Biochemist: The target is a Bacillaceae protein containing an RNA polymerase sigma-70 region 4 domain, and the binder is an antibody Fv.

Target: MYDKEAKIRRYSTRYHSLGTSLGVRRLLRDYHTLKERRYDGDYVACDVLTDLEMAISLACLTTRQRQTLALIYIKDLTQKTAAEQLGLRQDTISRHEKAAIQKVAAVYQYWTEIGEGY

Starting design: VH: QVQLQQSGPRLVRPSQTLSLTCAISGDSITSPGTWWSWIRQSPSRGLEWLGRTYAGESGTDDYAVSVKSRITVNPDTSRNQFTLQLNSVTPEDTALYYCARIHHDEKPSAYFPQYWGQGTLVTVSS VL: QSALTQPASVSGSPGQSITISCTGTSSFNIGNYDISWYQQHPDKAPKVLLYENSKRASGVSSRFSGSKSGNTASLTISGLQAEDQADYHCSSVTFLLEEVFGGGTKLTVL

The predicted pose of the binder on its target:
Amino acid sequence: MYDKEAKIRRYSTRYHSLGTSLGVRRLLRDYHTLKERRYDGDYVACDVLTDLEMAISLACLTTRQRQTLALIYIKDLTQKTAAEQLGLRQDTISRHEKAAIQKVAAVYQYWTEIGEGY
Amino acid sequence: QVQLQQSGPRLVRPSQTLSLTCAISGDSITSPGTWWSWIRQSPSRGLEWLGRTYAGESGTDDYAVSVKSRITVNPDTSRNQFTLQLNSVTPEDTALYYCARIHHDEKPSAYFPQYWGQGTLVTVSS
Amino acid sequence: QSALTQPASVSGSPGQSITISCTGTSSFNIGNYDISWYQQHPDKAPKVLLYENSKRASGVSSRFSGSKSGNTASLTISGLQAEDQADYHCSSVTFLLEEVFGGGTKLTVL
């Protein structure tokens, strides 16, 4: 028997590029699928979501950046709708989303650099 | 000048539905970026957010986990008002209920109330 | 129960400065969340004082200031006045967009 949890948590072929905006965006778009898998007892989904939640916490997002991510990826709203609900222009929401995703990716990139399995 | 005027019964029996109304003057319920909330206050729980509604084109609601199975917040754009319905009440729902407007053309943005109604004390008792 | 903890009461004399704390829990670390502060006089609705940890709402005296360090936010009132006697509440918004409030602090001006 070998340490399956450490290898599985650090090694995922679908999410191995999380130090990039594209990788983080893919992970965020899979959020609800991963949440359903976690509810069903999938321990890989649990580990992926736990790391994502930690990365968001460590990303030092502004209130607007955090609200933007939540509206788009937790509430499944379009940028246009999220902008309307926050009283912002859509181009402002687009910049908040891009900046938020870059900040989250920077956490994963840091974890890669210090050998945390990314 | 934005004003929120509350109305509704002050005594509700256990297991019934608590219904409150918040009428808005000096602003439109559909104002862009503006959310409309219900918050209650009791000695045992302090201030407790219940839910909010966005009455604009998207029509989105957010409810507190503690009440989400029992609560509905409905905008009525034709009357420029919104309502709280809380089903299956118990004496633990006795509280001072406030409606509030969350956003305006100034910062900060959504998710904290800026302007509050006068409050309605609702007692749930046999 | 509240995800934010405040002392039940504080007191001070006119002209003094006082500080009211607001602390998250082990499961809700407020270090990367914004804190708002409200003042509530008896029989009145709460009124926002501060938002985004330290920004004053329109019309709020510069005697009110805020800060946050680690899992604790602070409201400081300098030059206490009799009209500052009120309840004070902190609040935040979770990542799931839920509004949460502290238990409130009663300020007595002696």
């Amino acid at each position: 028997m070998y340490d399956k949890e450490a290898k599985i948590r650090r090694y995922s072929t679908r999410y191995h590029s999380l130090g990039t905006s594209l990788g983080v965006r893919r992970l965020l778009r899979d959020y609800h699928t991963l949440k359903e898998r976690r509810y069903d007892g999938d321990y890989v989904a649990c580990d992926v979501l736990t790391d994502l939640e930690m990365a968001i916490s460590l990303a030092c997002l502004t209130t607007r950046q955090r609200q933007t991510l939540a509206l788009i990826y937790i509430k499944d709203l379009t940028q246009k709708t999220a902008a309307e609900q926050l009283g912002l222009r859509q181009d402002t929401i687009s910049r908040h989303e891009k900046a938020a995703i870059q900040k989250v990716a920077a956490v994963y990139q840091y974890w890669t650099e210090i050998g945390e399995g990314y | 000048q934005v004003q929120l005027q509350q109305s509704g019964p002050r005594l509700v029996r256990p297991s019934q539905t608590l219904s409150l109304t918040c009428a808005i003057s000096g602003d439109s319920i559909t104002s862009p970026g503006t959310w409309w909330s219900w918050i209650r206050q009791s000695p045992s729980r302090g201030l407790e957010w219940l839910g909010r509604t966005y009455a604009g084109e998207s029509g989105t609601d957010d409810y507190a986990v503690s009440v989400k199975s029992r609560i509905t917040v409905n905008p009525d754009t034709s009357r420029n008002q919104f309502t709280l319905q809380l089903n299956s009440v118990t004496p633990e729902d006795t509280a001072l209920y406030y409606c509030a407007r969350i956003h305006h053309d100034e910062k900060p943005s959504a998710y904290f109330p800026q302007y509050w109604g006068q409050g309605t004390l609702v007692t749930v008792s046999s | 129960q509240s995800a934010l903890t405040q002392p039940a009461s504080v007191s001070g004399s006119p002209g003094q400065s006082i500080t009211i704390s607001c602390t998250g829990t082990s499961s809700f670390n407020i270090g990367n969340y914004d804190i708002s502060w409200y003042q509530q006089h008896p029989d009145k609705a709460p009124k926002v004082l501060l938002y985004e940890n330290s920004k004053r709402a329109s019309g709020v005296s510069s005697r009110f200031s805020g800060s946050k360090s680690g899992n604790t936010a602070s409201l400081t009132i300098s030059g206490l006045q009799a009209e500052d006697q009120a309840d004070y509440h902190c609040s935040s918004v979770t990542f799931l967009l839920e509004e949460v409030f502290g238990g409130g602090t009663k300020l007595t001006v002696l």

What is the site like?

Structural biologist: It is mostly helical, with adjoining loops, and mixes hydrophobic and polar side chains. Every structure and binding effect here is a computer prediction, not a measurement. H: and L: mark the binder's heavy and light chains, and unprefixed residues are the target's. Numbering is sequential along each chain.

Biochemist: Each step is compared with the baseline, the best design so far. What does H:Y111F + L:N32I do?

Structural biologist: The starting design cannot be placed reliably on the target, so the partners of these CDR-H3 and CDR-L1 residues are unknown. Predicted binding is reduced. The variant's placement is also uncertain, leaving no contacts to explain why, and the start remains the baseline.

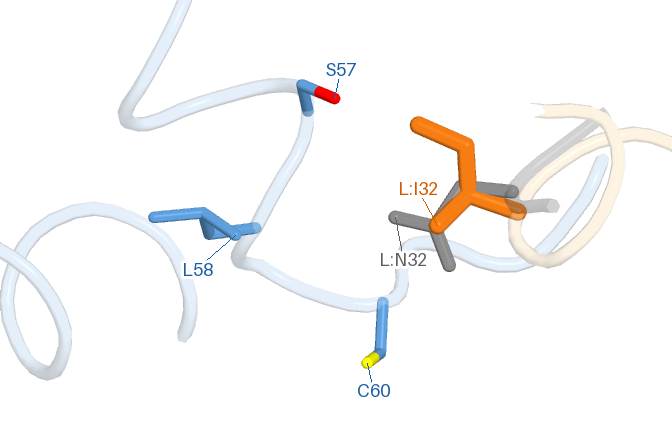
L:N32I is shown near S57, L58 and C60, with the old side chain gray, the new one orange and target residues blue. These views use one predicted model apiece and draw its polar contacts as dashes; a bond that most other predictions lack is treated as absent in the text.

Biochemist: What about H:P108I + H:S109E?

Structural biologist: These CDR-H3 neighbors likewise have no assignable contacts beforehand. The modelled interface improves greatly, and both mutations enter the baseline. H:E109 rests against T63 and R64, forms a salt bridge with R64 and hydrogen-bonds through its backbone to Q67, while H:I108 only grazes R64. The acid plausibly complements the arginine, and removing proline may let the loop rearrange, but their contributions cannot be separated.

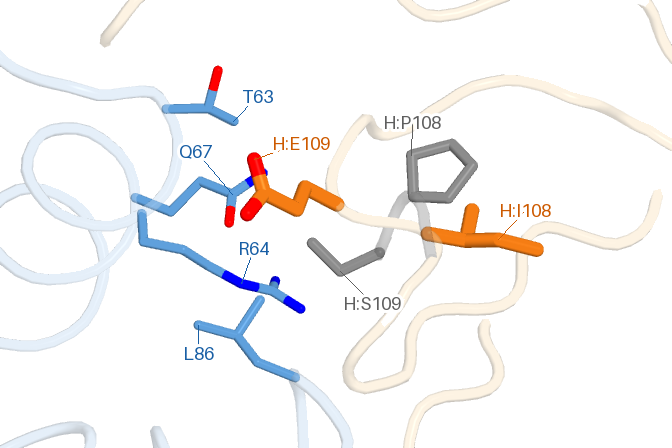
H:P108I + H:S109E is shown with T63, R64, Q67 and L86.

Biochemist: How does H:G56K + H:H104F fare?

Structural biologist: H:G56 in CDR-H2 brushes E84, and H:H104 in CDR-H3 lies against L86. The pair is predicted to be strongly deleterious and is dropped. The lysine gains a salt bridge with E84 and the phenylalanine keeps L86, but H:S58 leaves T81, H:Y111 leaves Q67, and H:T60 trades its Q85 hydrogen bond for packing. The added bulk may displace neighboring residues.

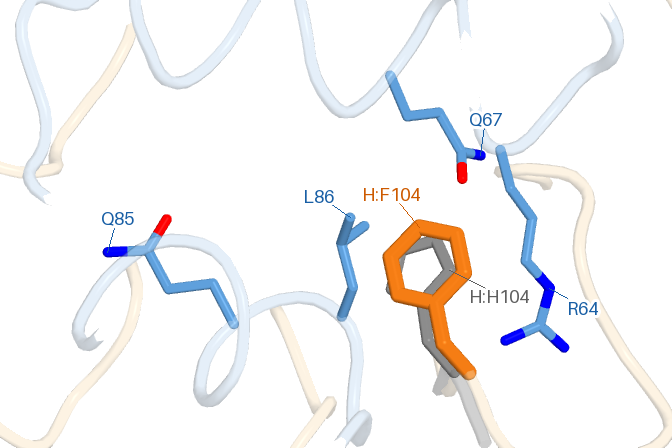
H:H104F is shown with R64, Q67, Q85 and L86.

Biochemist: And H:E57P + H:D105N?

Structural biologist: H:E57 in CDR-H2 makes a backbone hydrogen bond to E84, with their negative charges close together. H:D105 in CDR-H3 bonds through its backbone to R64. Predicted binding is essentially unchanged, so the baseline stays. Proline sits against E84, perhaps offsetting the lost bond by removing the repulsion. Asparagine keeps the backbone bond, which needs no charge.

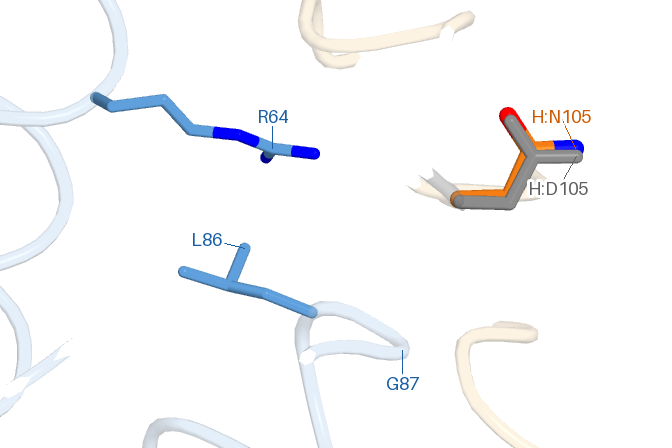
H:D105N is shown with R64, L86 and G87.

Biochemist: What happens with L:Y33A + L:L97I?

Structural biologist: L:Y33 in CDR-L1 leans on R66, and L:L97 in CDR-L3 covers A70, L71 and K75. This variant is predicted to bind worse and is set aside. Alanine scarcely reaches R66, isoleucine misses K75, and L:F95 also loses R66. Thinner packing along this stretch of the target is a likely cause.

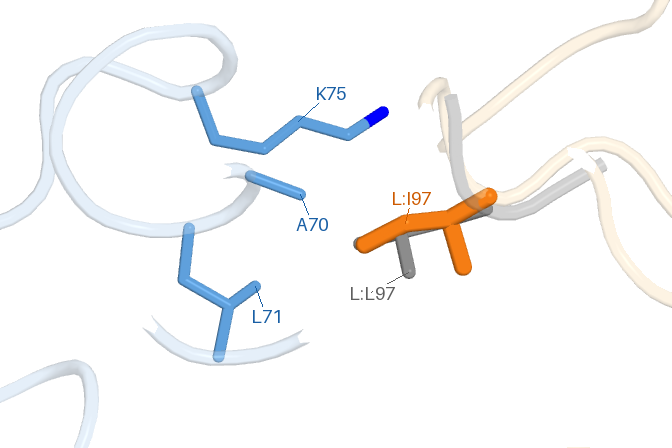
L:L97I is shown with A70, L71 and K75.

Biochemist: What about H:G33N + L:L97V?

Structural biologist: H:G33 in CDR-H1 shares a backbone-to-backbone hydrogen bond with E84, and L:L97 again covers A70, L71 and K75. The step is computed to be highly unfavorable and is discarded. The binder no longer has a reliable placement, so contacts cannot explain the result.

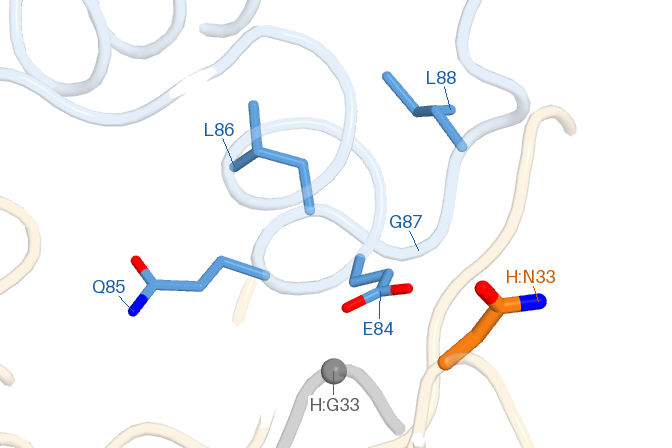
H:G33N is shown with E84, Q85, L86, G87 and L88.

Biochemist: How does H:W35Q + H:A110V compare?

Structural biologist: H:W35 in CDR-H1 presses against Q85 and hydrogen-bonds to its backbone, while H:A110 in CDR-H3 skims Q67. The modelled interface deteriorates sharply, and the baseline holds. Glutamine only brushes L86, and valine finds no stable partner. H:Y54 lets go of E84, while H:E106 gains bonds to R89 and T92. The binder seems to shift, possibly for want of the large indole ring.

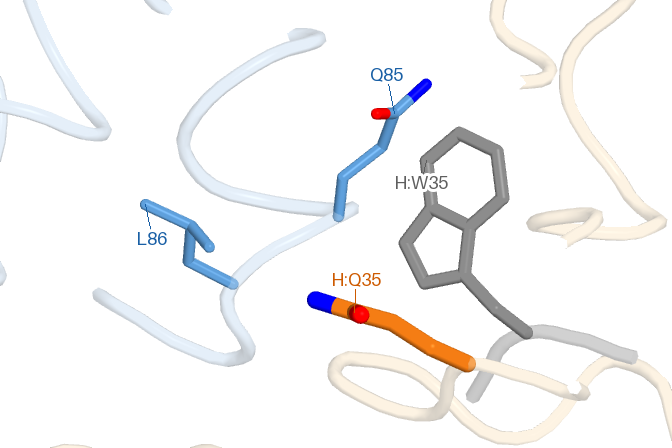
H:W35Q is shown with Q85 and L86.

Biochemist: What does H:G33N + H:A110D give?

Structural biologist: The glycine has its backbone bond to E84, and the alanine its faint contact with Q67. Predicted binding is reduced, so neither mutation is kept. Asparagine settles against L86 and G87 without the E84 bond, and aspartate hardly reaches T63 and Q67. H:Y54 switches from the backbone of E84 to its side chain. Both steps containing H:G33N suggest, without isolating it, that glycine allows a close backbone approach.

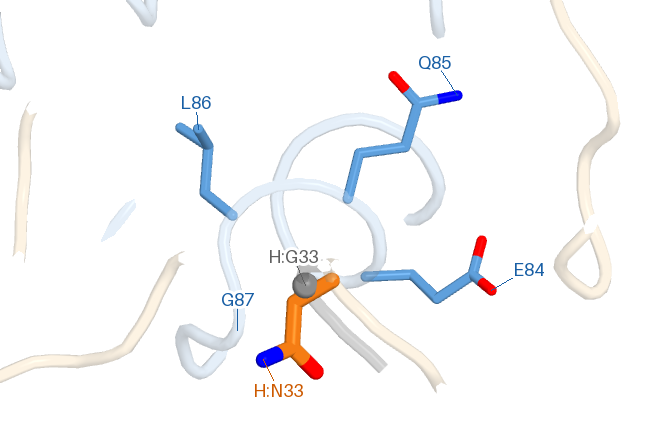
H:G33N is shown with E84, Q85, L86 and G87.

Biochemist: And H:E109P + L:L96D?

Structural biologist: H:E109 engages T63, R64 and Q67, and L:L96 in CDR-L3 rests on I74. The variant is predicted to bind far worse and is dropped. Proline retains only packing with R64, and aspartate hydrogen-bonds to Y31 in place of covering I74. Proline has neither a charge nor a backbone NH, and an acid poorly matches isoleucine, so either could contribute.

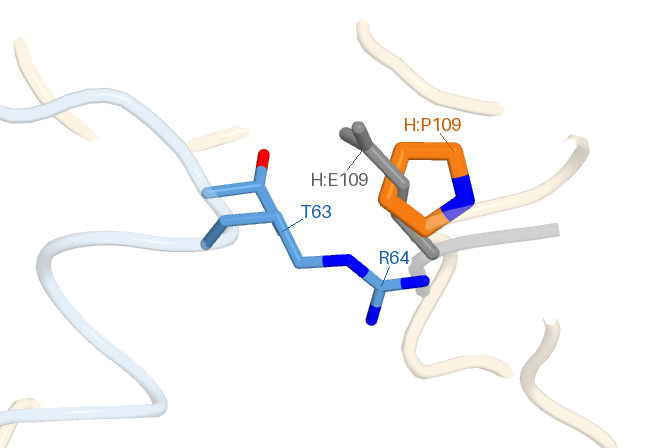
H:E109P is shown with T63 and R64.

Biochemist: What follows from L:N32Q + L:Y33Q?

Structural biologist: L:N32 hydrogen-bonds to the backbone of S57 and, through its own backbone, to R66, where L:Y33 also rests. The pair is predicted to be deleterious and is not retained. L:Q32 keeps those bonds and adds others to the C60 and L61 backbones, and L:Q33 still meets R66. However, L:F95 loses R66 and H:Y111 loses L86. Extra hydrogen bonds may not compensate for less aromatic packing around R66.

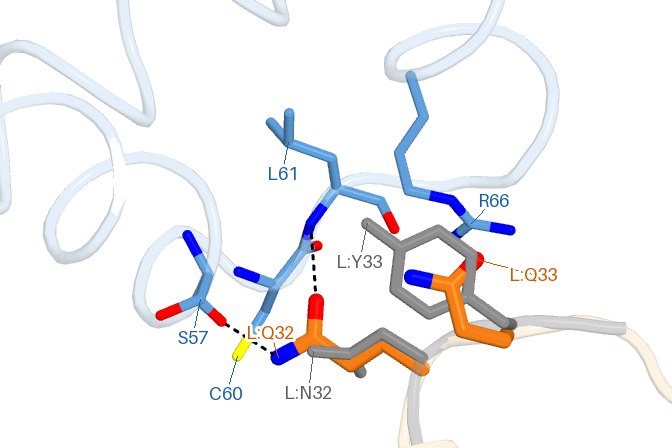
L:N32Q + L:Y33Q is shown with S57, C60, L61 and R66.

Biochemist: How about H:D105K + L:Y33V?

Structural biologist: Both original residues face arginines: H:D105 bonds through its backbone to R64, and L:Y33 lies against R66. Predicted binding is greatly reduced, and the baseline stands. Each replacement makes only glancing contact with its arginine. Lysine may be repelled by R64, and valine is probably too short to replace the ring.

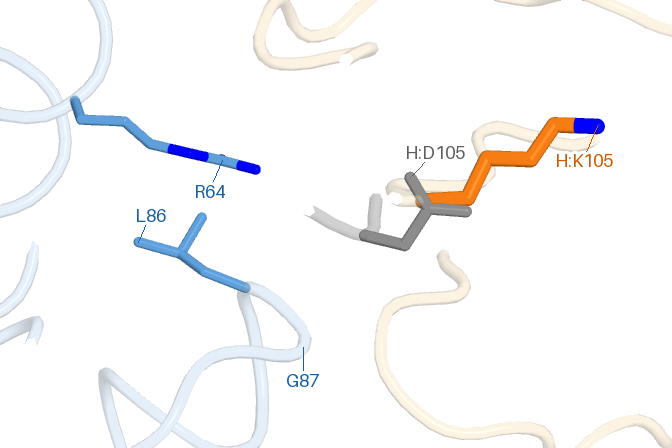
H:D105K is shown with R64, L86 and G87.

Biochemist: And H:D105R + L:F95V?

Structural biologist: H:D105 has its R64 bond, while L:F95 in CDR-L3 nestles among I56, R66, L69, A70 and I74. This step is computed to be very unfavorable and is rejected. Valine keeps only I56, arginine just grazes R64 and L86, and H:E109 loses its salt bridge and Q67 bond. An underfilled hydrophobic patch and a positive charge beside R64 are both plausible causes.

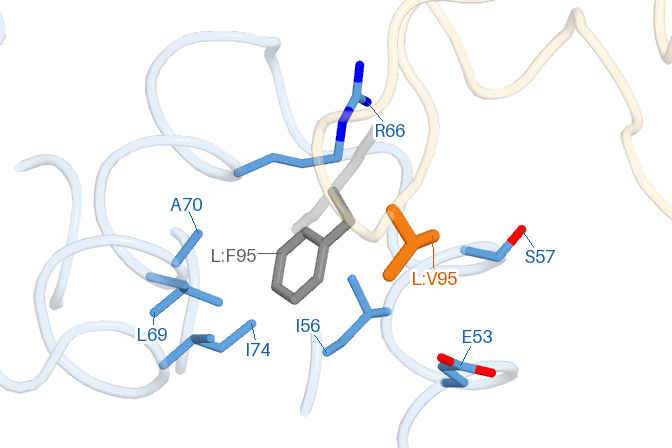
L:F95V is shown with target residues including I56, R66, L69, A70 and I74.

Biochemist: What does H:S58G + H:Y111D do?

Structural biologist: H:S58 in CDR-H2 touches T81 and hydrogen-bonds to Q85, and H:Y111 lies against Q67 and L86. The modelled interface deteriorates, so the baseline remains. Glycine keeps only faint contacts. Aspartate hydrogen-bonds to Q67, while H:E109 loses its own Q67 bond and its salt bridge. The missing serine hydroxyl or a rearranged CDR-H3 could be responsible.

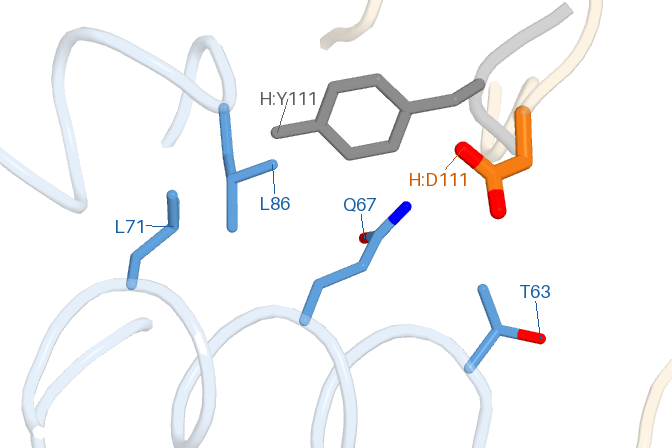
H:Y111D is shown with T63, Q67, L71 and L86.

Biochemist: What about H:Y54K + H:Y111H?

Structural biologist: H:Y54 in CDR-H2 spans E84 and Q85 and bonds to the E84 backbone, while H:Y111 meets Q67 and L86. The variant is predicted to bind worse and is set aside. Lysine contacts Q85 without pairing with E84, and histidine merely skims Q67. Losing the tyrosine's hold on E84 may matter, though it is not isolated here.

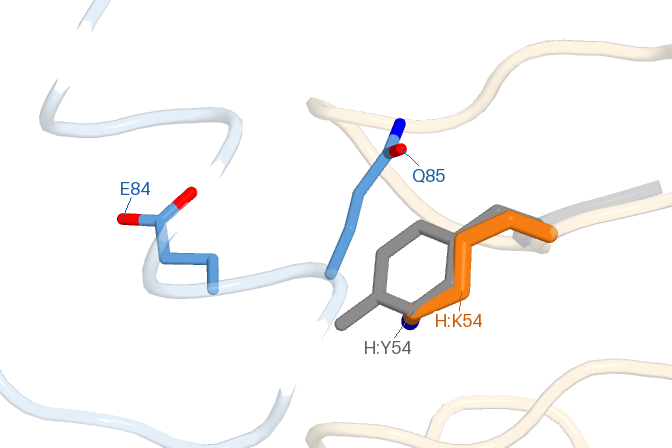
H:Y54K is shown with E84 and Q85.

Biochemist: How does H:E109Q + L:Y33D turn out?

Structural biologist: H:E109 contacts T63 and Q67 and pairs with R64, and L:Y33 leans on R66. The step is computed to be unfavorable and is not carried forward. Glutamine preserves all but the salt bridge. Aspartate gains one with R66, while L:N32 loses its S57 bond. A charge pair may be a poor substitute for the ring, although neutralizing H:E109 could also contribute.

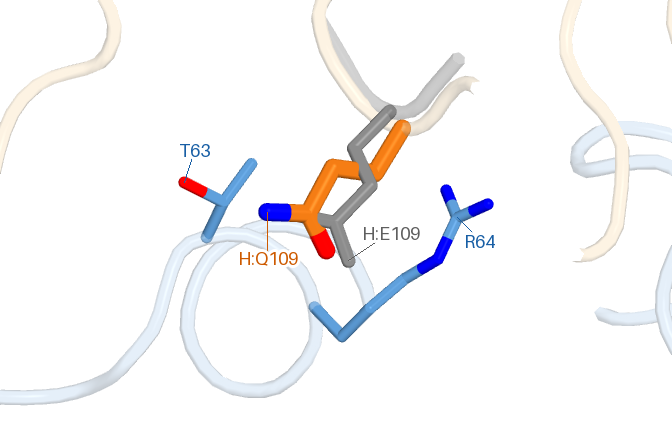
H:E109Q is shown with T63 and R64.

Biochemist: And H:H104T + H:Y111L?

Structural biologist: Both original side chains rest against L86, and H:Y111 also meets Q67. Predicted binding is improved, and both mutations join the baseline. Threonine keeps L86 and adds a hydrogen bond to R64, while leucine only brushes Q67. H:W35 now reaches L71, and H:E109 exchanges its salt bridge for a backbone hydrogen bond to R64. Smaller, uncharged side chains may let CDR-H3 settle better, though neither mutation can be credited alone.

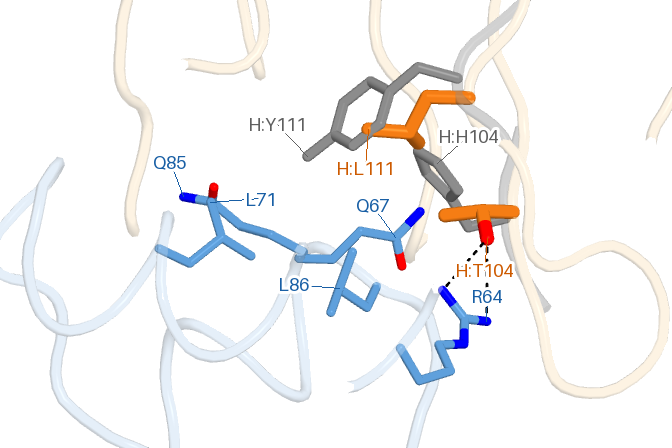
H:H104T + H:Y111L is shown with R64, Q67, L71, Q85 and L86.

Biochemist: Which design is best overall?

Structural biologist: The one carrying H:H104T + H:P108I + H:S109E + H:Y111L. It has a confidently modelled interface and is predicted to bind far better than the start.

Final design: VH: QVQLQQSGPRLVRPSQTLSLTCAISGDSITSPGTWWSWIRQSPSRGLEWLGRTYAGESGTDDYAVSVKSRITVNPDTSRNQFTLQLNSVTPEDTALYYCARIHTDEKIEALFPQYWGQGTLVTVSS VL: QSALTQPASVSGSPGQSITISCTGTSSFNIGNYDISWYQQHPDKAPKVLLYENSKRASGVSSRFSGSKSGNTASLTISGLQAEDQADYHCSSVTFLLEEVFGGGTKLTVL

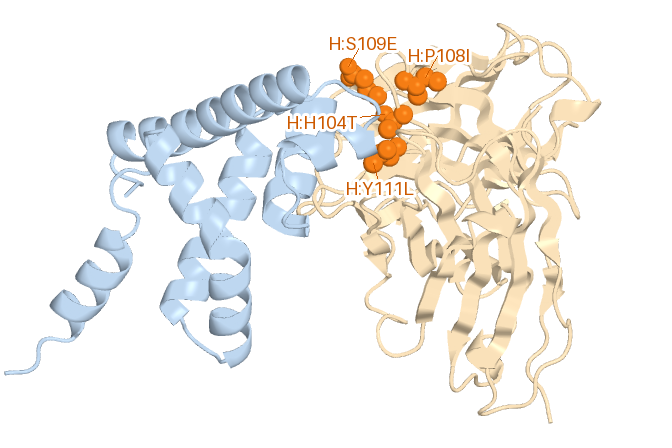
The whole final complex is shown with the target pale blue, the binder pale orange and side chains that differ from the start as orange spheres.

Biochemist: So what does this target want from a binder?

Structural biologist: The mutations come in pairs, so preferences at single positions are inferences. In the light chain, the predictions favor hydrophobic coverage: aromatic L:F95 among I56, L69, A70 and I74, with L:L96 on I74 and L:L97 across A70, L71 and K75. R66 is held by the ring of L:Y33, the backbone of L:N32 and a salt bridge from L:D34. Framework H:D62 likewise pairs with K75.

Around T63, R64 and Q67, they favor small, polar H:T104, an acid or amide at H:105, H:I108 with H:E109, and leucine at H:111. The best design does without the R64 salt bridge, relying on packing and hydrogen bonds. At E84 and Q85, they favor compact H:G33, the hydrogen-bonding aromatics H:W35 and H:Y54, and the hydroxyl of H:S58.

They disfavor variants with a positive charge at H:105, proline at H:109, an acid at L:96, added bulk at H:56 and H:104 together, or loss of the rings at H:35, H:54, L:33 or L:95. A new salt bridge or hydrogen bond often fails to improve predicted binding when the surrounding packing is lost.